Side-chain changes in a nanobody designed against an HNH domain-containing protein

The target is an HNH domain-containing protein from Bacillales.

Target sequence: MRKNNQKYRESGGYRSWLNSNKDKIQKYHDAKLMHRTHNITDEEWKKCKEYFNNSCAYCGLHIDDHYRKIRGINKKIDLHKEHVDHSGANDITNCIPSCLNCNSQKWVFELEDWYNVSNENYTYERLNKIYKWLRKVSSC

Starting nanobody, numbered sequentially along the chain: QVQLVESGGGLVQPGRSLRLSCAASGYTNRKLPYAWYRQAPGKQRELVASIFYNGQAEYADSVKGRFTISRDNGKNTVYLQMNSLKPEDTAVYYCNVAADDYWGQGTQVTVSS

Predicted complex (target, then binder):
């Protein structure tokens, strides 16, 4: 009885609350993204993107072709500051540019568990460039 | 100090086999991917095969089914078993560790009658 009431509340009432509070949920997501990028300067980020030819490090999608659909309209957006190791540093030493799609697909997976021969966008050249960048920015 | 030492090359007849070895030392990250490249005279260096720490491998189309890359993680050594060798496999073979710009002298493989 009690277990069924909580499941009903969580599946029905919680979903209704989520729908009514979309603005708050979006604010939490935006704050979480900004927190993850606090220790990366604009100059570091510019150099990072330039190293990857202003393109997604995983699939090569150029920033000029990177859009998010908002109310049916495609808006150009910046590449995402991807944490290569999800649990790693929150600075440039763990950062590459990624499109929203690749960032979402990788999620929290270890790099080589996701970005390998089974991934349609994978090439050894791209993986090698990621490792070269990370070595370069970790040399201090 | 980082070092990569290729060995196992030689002169062989078409249809024969060779096994190349690459011993790596001085790397603190022993889990990086390895690759074999080759360079024939007058051509660009090309990727032949690569292998992840977990054993997943990729091959160039020209060698798929004939060559096998493997690694011994305990010895930090990578191998290239080359079967059914053809004259077009003639090249200097190099190993490389991901992110590393070091290229040793390589090992010559010559496939000729």
């Amino acid at each position: 009885m009690r277990k069924n009431n909580q499941k009903y509340r969580e599946s029905g009432g919680y979903r209704s609350w989520l729908n009514s509070n979309k603005d708050k949920i979006q604010k939490y997501h935006d704050a979480k993204l900004m927190h993850r990028t606090h220790n990366i300067t604009d100059e570091e980020w510019k150099k990072c993107k330039e190293y990857f030819n202003n393109s997604c490090a995983y699939c090569g999608l150029h920033i000029d072709d990177h859009y998010r659909k908002i109310r049916g309209i495609n808006k150009k957006i910046d590449l995402h500051k991807e944490h290569v190791d999800h649990s790693g540093a929150n600075d440039i030493t763990n950062c590459i540019p990624s499109c929203l799609n690749c960032n979402s697909q990788k999620w929290v997976f270890e790099l080589e568990d996701w970005y390998n021969v089974s991934n349609e966008n994978y090439t050894y050249e791209r993986l090698n460039k990621i490792y070269k960048w990370l070595r370069k920015v970790s040399s201090c | 100090q980082v070092q990569l030492v290729e060995s196992g090359g030689g002169l062989v007849q078409p249809g024969r086999s060779l096994r190349l070895s690459c011993a790596a030392s001085g790397y603190t990250n022993r889990k990086l991917p390895y690759a074999w490249y080759r360079q024939a005279p007058g051509k660009q260096r090309e990727l032949v095969a690569s292998i992840f720490y977990n054993g997943q491998a990729e091959y160039a189309d020209s060698v798929k089914g004939r060559f096998t890359i493997s690694r011994d993680n305990g010895k930090n050594t990578v191998y290239l078993q080359m079967n059914s060798l053809k004259p077009e496999d003639t090249a200097v073979y190099y190993c490389n560790v991901a992110a590393d710009d070091y290229w040793g002298q390589g090992t010559q493989v010559t496939v000729s009658s």

All structures and effects on binding described here are computed predictions, not laboratory measurements.

The first variant changes the binder's CDR3 by A99->W and D100->R. A99 lies against target Y131 and K132, with backbone hydrogen bonds to N128 and R135, while D100 forms a salt bridge with target R135. The pair is predicted to be strongly deleterious, and the start remains the working design. No reliable bound arrangement emerges. Tryptophan may be too large for this close approach, or the new arginine may repel target R135.

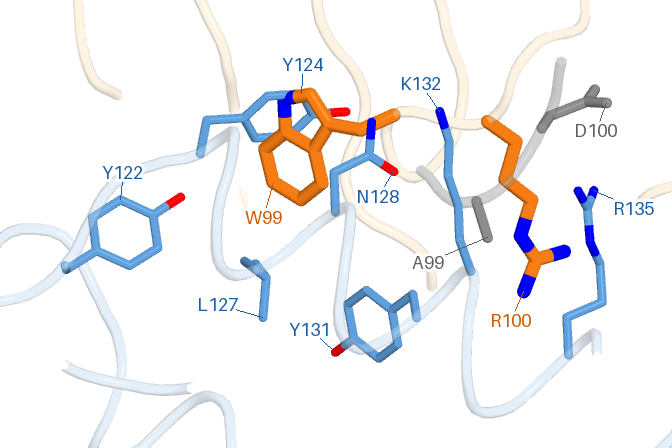
A99->W and D100->R overlaid on the earlier pose near target Y131 and R135, with old side chains gray, new ones orange and target residues blue. Dashes in these pictures mark polar contacts in a single prediction; the text counts only contacts that most of the models share.

Next, Y34->K in CDR1 replaces a residue that only grazes target Y124, and Q56->I in CDR2 replaces one resting on target N116. This variant is predicted to be beneficial and becomes the working design. Both new residues keep the same partners, so the contacts do not explain the gain, although isoleucine may be easier to bury than a polar amide.

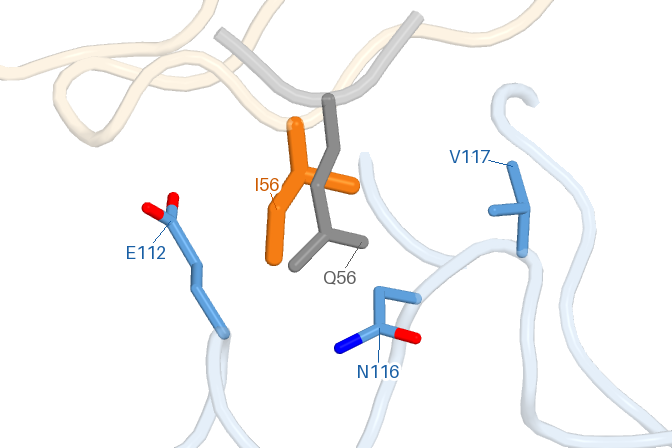
Q56->I beside target E112, N116 and V117.

The single change D100->Y removes the CDR3 carboxylate that pairs with target R135. It is predicted to be advantageous and is carried forward. Y100 packs against the same arginine, binder N96 gains a hydrogen bond to target Y124, and binder A99 loses contact with target K132. An aromatic ring can lie along a guanidinium group, which may serve better here than a salt bridge competing with water.

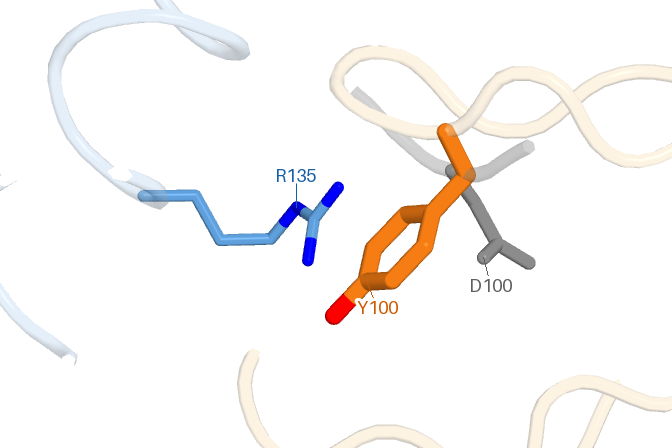
D100->Y next to target R135.

A98->W and A99->Q alter adjacent CDR3 alanines whose backbones hydrogen bond to the target, A98 to Y124 and A99 to N128 and R135. The combination is predicted to be severely damaging and is dropped. The nanobody can no longer be placed with confidence, plausibly because larger side chains hold the loop backbone away from the target helix.

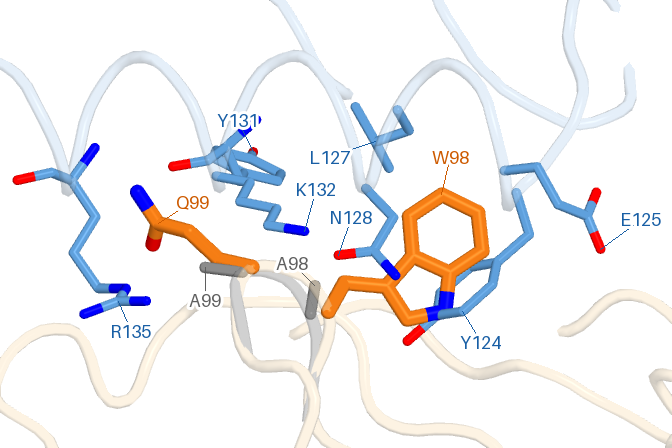
A98->W and A99->Q superimposed on the earlier pose, near target Y124, N128, Y131 and R135.

Further along CDR3, D101->F replaces the salt-bridge partner of target K132. The change is predicted to be deleterious, so aspartate stays. F101 contacts target N128 and K132, and binder N96 adds packing against target Y124, but binder I56 parts from target N116. Nonpolar contact apparently does not make up for the charge pair at this lysine.

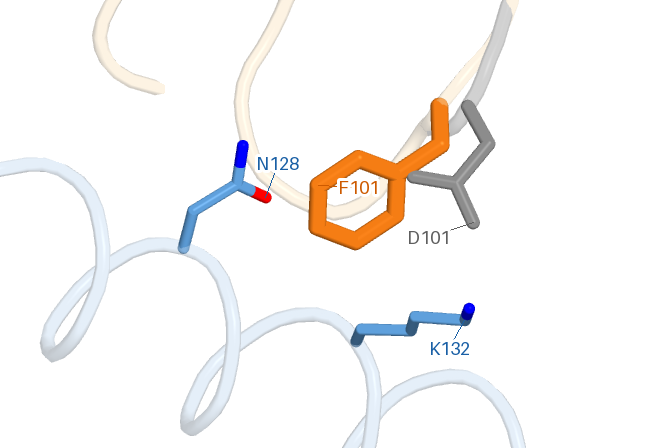
D101->F with target N128 and K132.

The next variant combines A35->V in CDR1 with A98->H in CDR3. Both alanines meet target Y124, the first through packing and the second through a backbone hydrogen bond. It is predicted to be highly deleterious and is not kept. V35 still touches that tyrosine, and H98 spreads over target Y124, L127, N128 and Y131. Hydrogen bonds appear elsewhere, but those from binder positions 96 and 98 to target Y124 disappear. The extra bulk probably forces a snug region to rearrange, giving more contact but a poorer fit.

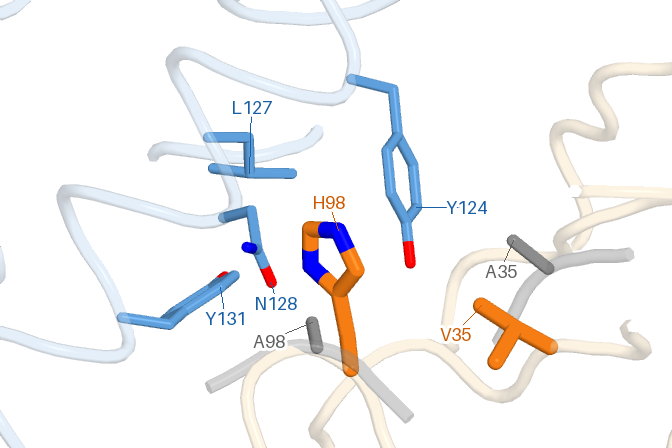
A35->V and A98->H among target Y124, L127, N128 and Y131.

T28->V and L32->Y in CDR1 are then made with F52->L in CDR2. T28 has no persistent partner, L32 leans on target Y131, and F52 spans target E112, N116, Y122 and L127. Together they are predicted to be beneficial, and all three enter the working design. Y32 stays on target Y131, while L52 retains only E112 and N116. The backbone of binder Y53 now bonds to target E112, and binder A98 reaches target N128. Aromatic pairing at 32 or closer seating around the smaller leucine could account for the gain, but their effects are not separated.

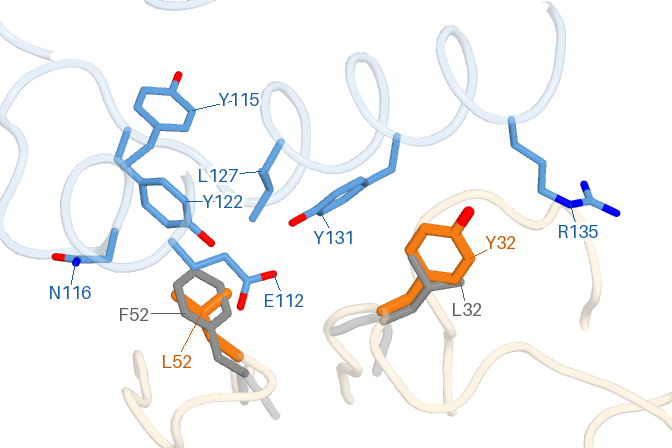
F52->L and L32->Y with target E112, N116, L127 and Y131.

Another variant carries K31->R, K34->R and N54->S. The CDR1 lysines lightly brush target E112 and Y124, respectively, and N54 in CDR2 hydrogen bonds to target D113. The set is predicted to be damaging and is discarded. The arginines remain marginal, S54 finds no stable partner, and binder Y53 loses its bond to target E112. Binder P33 also shifts from target L127 to Y124. The loops may sit less favorably, though the responsible change is unclear.

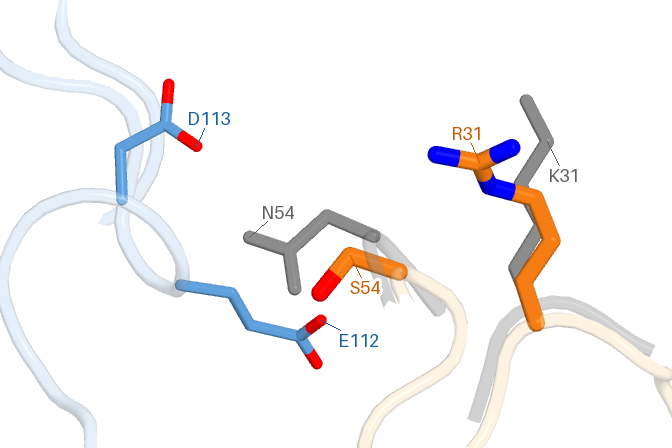
N54->S and K31->R near target E112 and D113.

Y32->L, L52->A and Y53->N shrink three binder side chains. Y32 rests on target Y131, L52 covers target E112 and N116, and Y53 bonds to E112 through its backbone. This is predicted to be very damaging, and the working design stands. L32 and N53 preserve their respective contacts, whereas A52 scarcely reaches target E112. Lost packing at 52 is the likeliest cause, although the other changes may contribute.

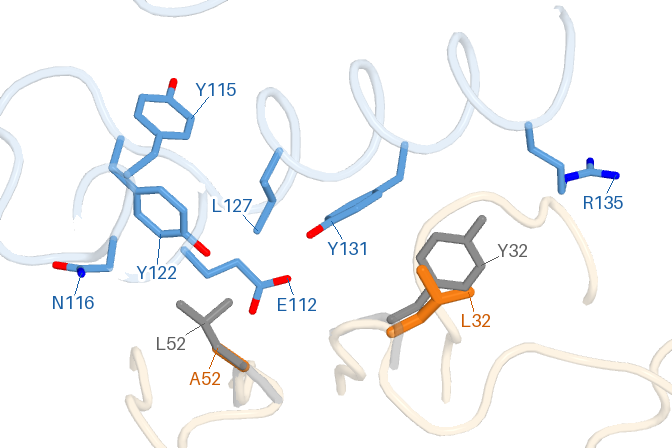
L52->A and Y32->L with target E112, N116 and Y131.

L52->Q and Y100->Q place glutamines where the binder packs against target E112 and N116 and against target R135, respectively. The variant is predicted to be deleterious and is set aside. Q52 keeps its partners and adds target L127 and a hydrogen bond to the backbone of target Y115. Q100 still touches target R135, but binder A99 loses both its hydrogen bond and its packing there. That loss, or the cost of burying an amide at 52, may outweigh the additions.

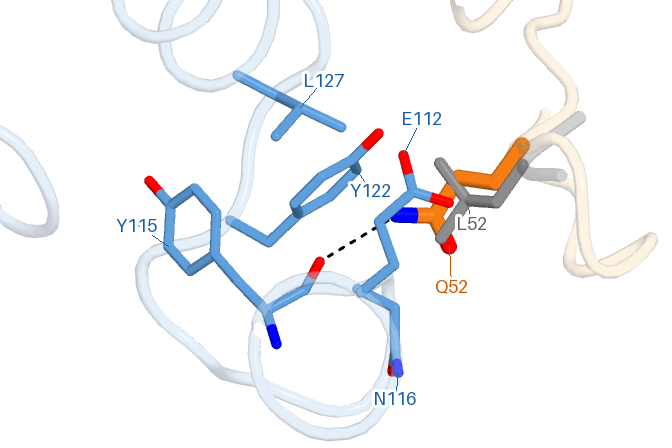
L52->Q among target E112, Y115, N116 and L127.

On its own, Y32->D puts a carboxylate in place of the CDR1 ring that meets target Y131. It is predicted to be damaging, and tyrosine is retained. D32 makes only glancing contact, suggesting that a short, strongly hydrated side chain cannot cover the target's aromatic ring.

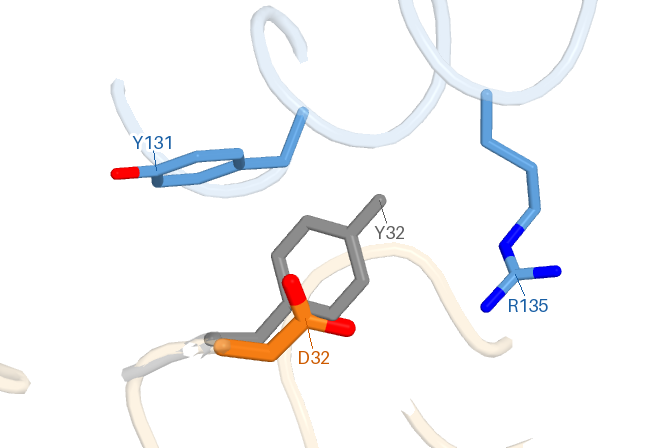
Y32->D near target Y131 and R135.

In CDR2, N54->R replaces the hydrogen-bond partner of target D113, and I56->V trims the residue on target N116. The pair is predicted to be neutral, leaving the working design unchanged. V56 maintains the packing, R54 has no lasting contact, and binder Y53 loses its bond to target E112. These CDR2 hydrogen bonds thus appear dispensable, so their loss alone is unlikely to explain the earlier variant containing N54->S.

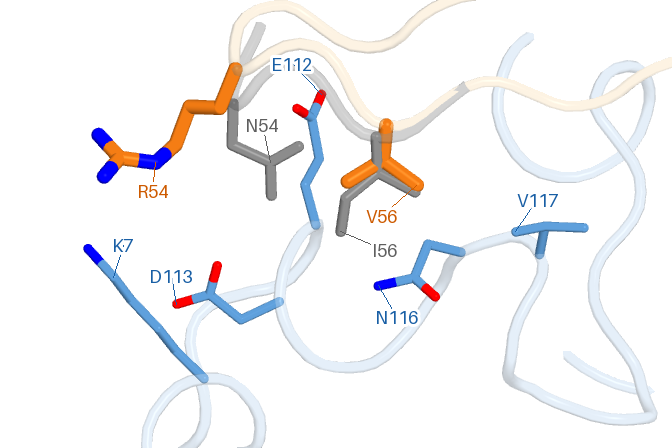
I56->V and N54->R with target E112, D113, N116 and V117.

A35->V, A99->Q and D101->Y come next. A35 sits against target Y124, A99 lies along target N128, Y131 and R135, and D101 pairs with target K132. The combination is predicted to be strongly deleterious and is rejected. No dependable complex is obtained. Crowding at either alanine and removal of the salt bridge are all plausible causes, in line with earlier variants at these positions.

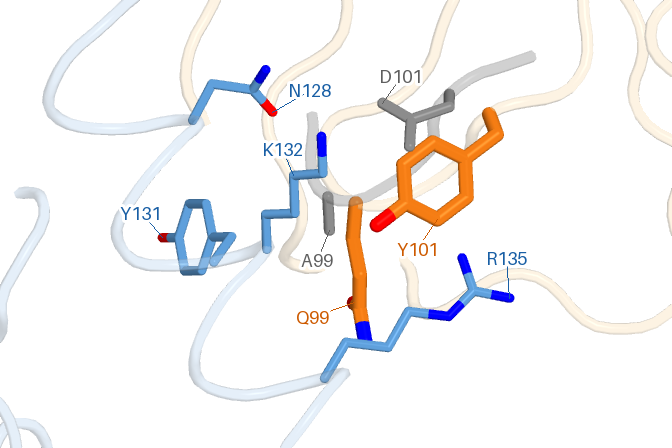
A99->Q and D101->Y with target N128, Y131, K132 and R135.

P33->M and I56->M introduce methionines at the CDR1 proline contacting target L127 and Y131 and the CDR2 isoleucine contacting target N116. The result is predicted to be severely damaging, and neither is kept. M33 additionally reaches target Y124 and N128, and M56 reaches target V117. However, binder A98 loses its hold on target Y124 and N128, and binder Y53 its bond to target E112. A long, flexible residue at 33 may displace CDR3 and remove the backbone restraint that proline supplies.

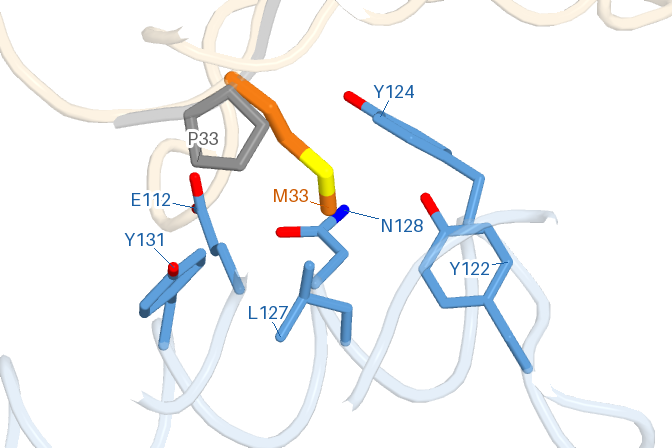
P33->M among target Y124, L127, N128 and Y131.

Y32->R again replaces the binder tyrosine lying on target Y131. This change is predicted to be tolerated, with no clear gain, so Y32 remains. Arginine packs against the same ring. Set beside the aspartate result, this suggests that the position needs reach and packing surface more than aromaticity. Charge may also matter, since a cation suits an aromatic face better than an anion does.

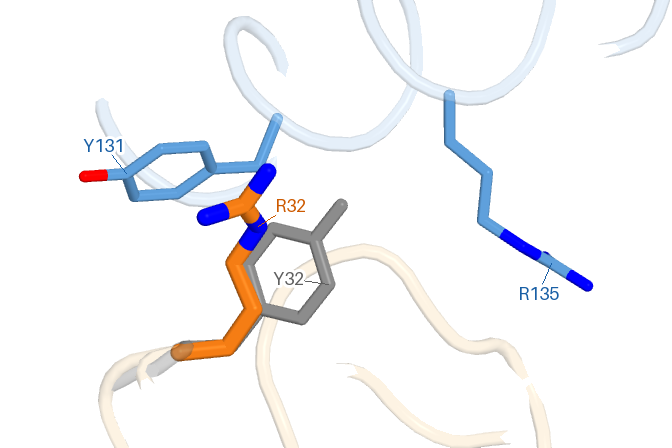
Y32->R beside target Y131 and R135.

K34->I in CDR1 and A57->M in CDR2 affect residues that merely skim target Y124 and V117, respectively. They are predicted to be neutral and are not adopted. Both new side chains stay peripheral. Binder N96 and A98 lose their hydrogen bonds to target Y124, while binder L52 gains target L127 and the N54 backbone bonds to target E112. These shifts may roughly cancel.

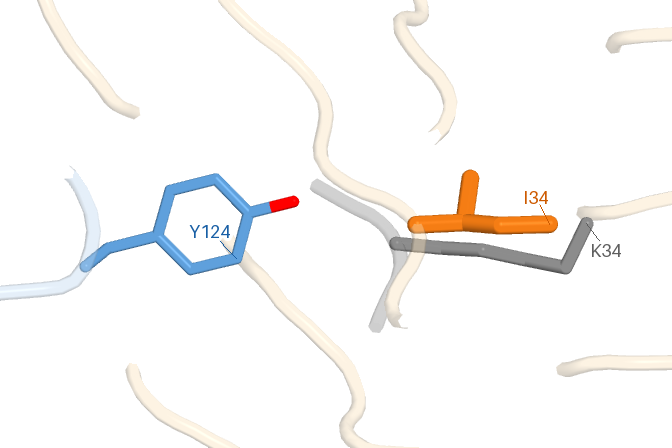
K34->I near target Y124.

Y53->E changes the CDR2 residue whose backbone bonds to target E112, and Y100->P changes the CDR3 ring on target R135. The pair is predicted to be highly deleterious and is dropped. E53 keeps the bond but brings a negative charge close to the target glutamate. P100 still touches target R135, yet the backbone bonds from binder A98 and A99 to target Y124 and N128 are lost. Charge repulsion and distortion of the loop by proline may both contribute.

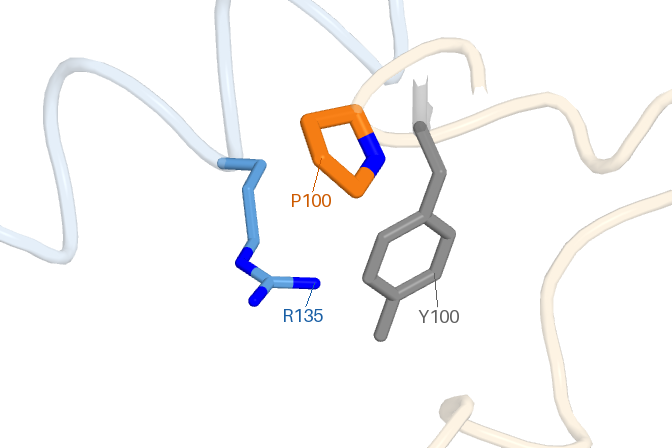
Y100->P against target R135.

The best design overall is the working design carrying T28->V, L32->Y, Y34->K, F52->L, Q56->I and D100->Y. Relative to the start, this set is predicted to be strongly advantageous, and its interface is modelled with confidence.

Final sequence: QVQLVESGGGLVQPGRSLRLSCAASGYVNRKYPKAWYRQAPGKQRELVASILYNGIAEYADSVKGRFTISRDNGKNTVYLQMNSLKPEDTAVYYCNVAAYDYWGQGTQVTVSS

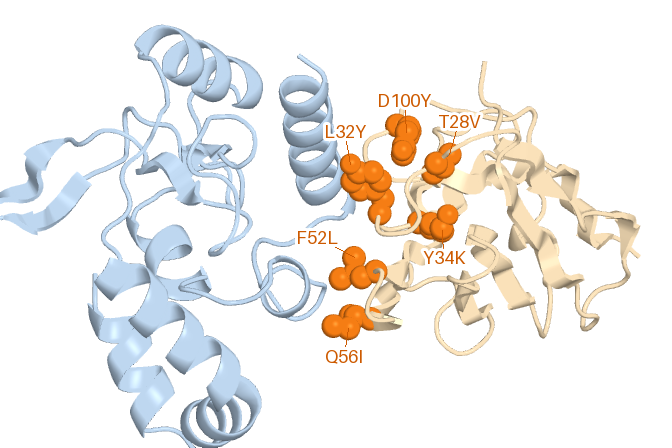
The final complex, with the target pale blue, the binder pale orange and side chains that differ from the start as orange spheres.

The predictions favor a binder whose CDR3 backbone lies close to the target helix bearing Y124, N128, Y131 and R135. On the binder, this means alanines at 98 and 99, tyrosine at 100 against target R135, and aspartate at 101 opposite target K132. Compact P33 and A35 suit the neighboring surface, where binder Y37, L47 and S50 also gather around target Y124. Binder position 32 favors a side chain able to cover target Y131, such as tyrosine or arginine. In CDR2, medium-sized aliphatic residues fare best, with leucine at 52 against target E112 and N116, and isoleucine or valine at 56 against N116.

The predictions disfavor variants that enlarge binder positions 33, 35, 98 or 99, even when contacts are added. They also weigh against aspartate at 32 and phenylalanine at 101 and, on the evidence of combined changes only, alanine or glutamine at 52, glutamate at 53, and proline or glutamine at 100.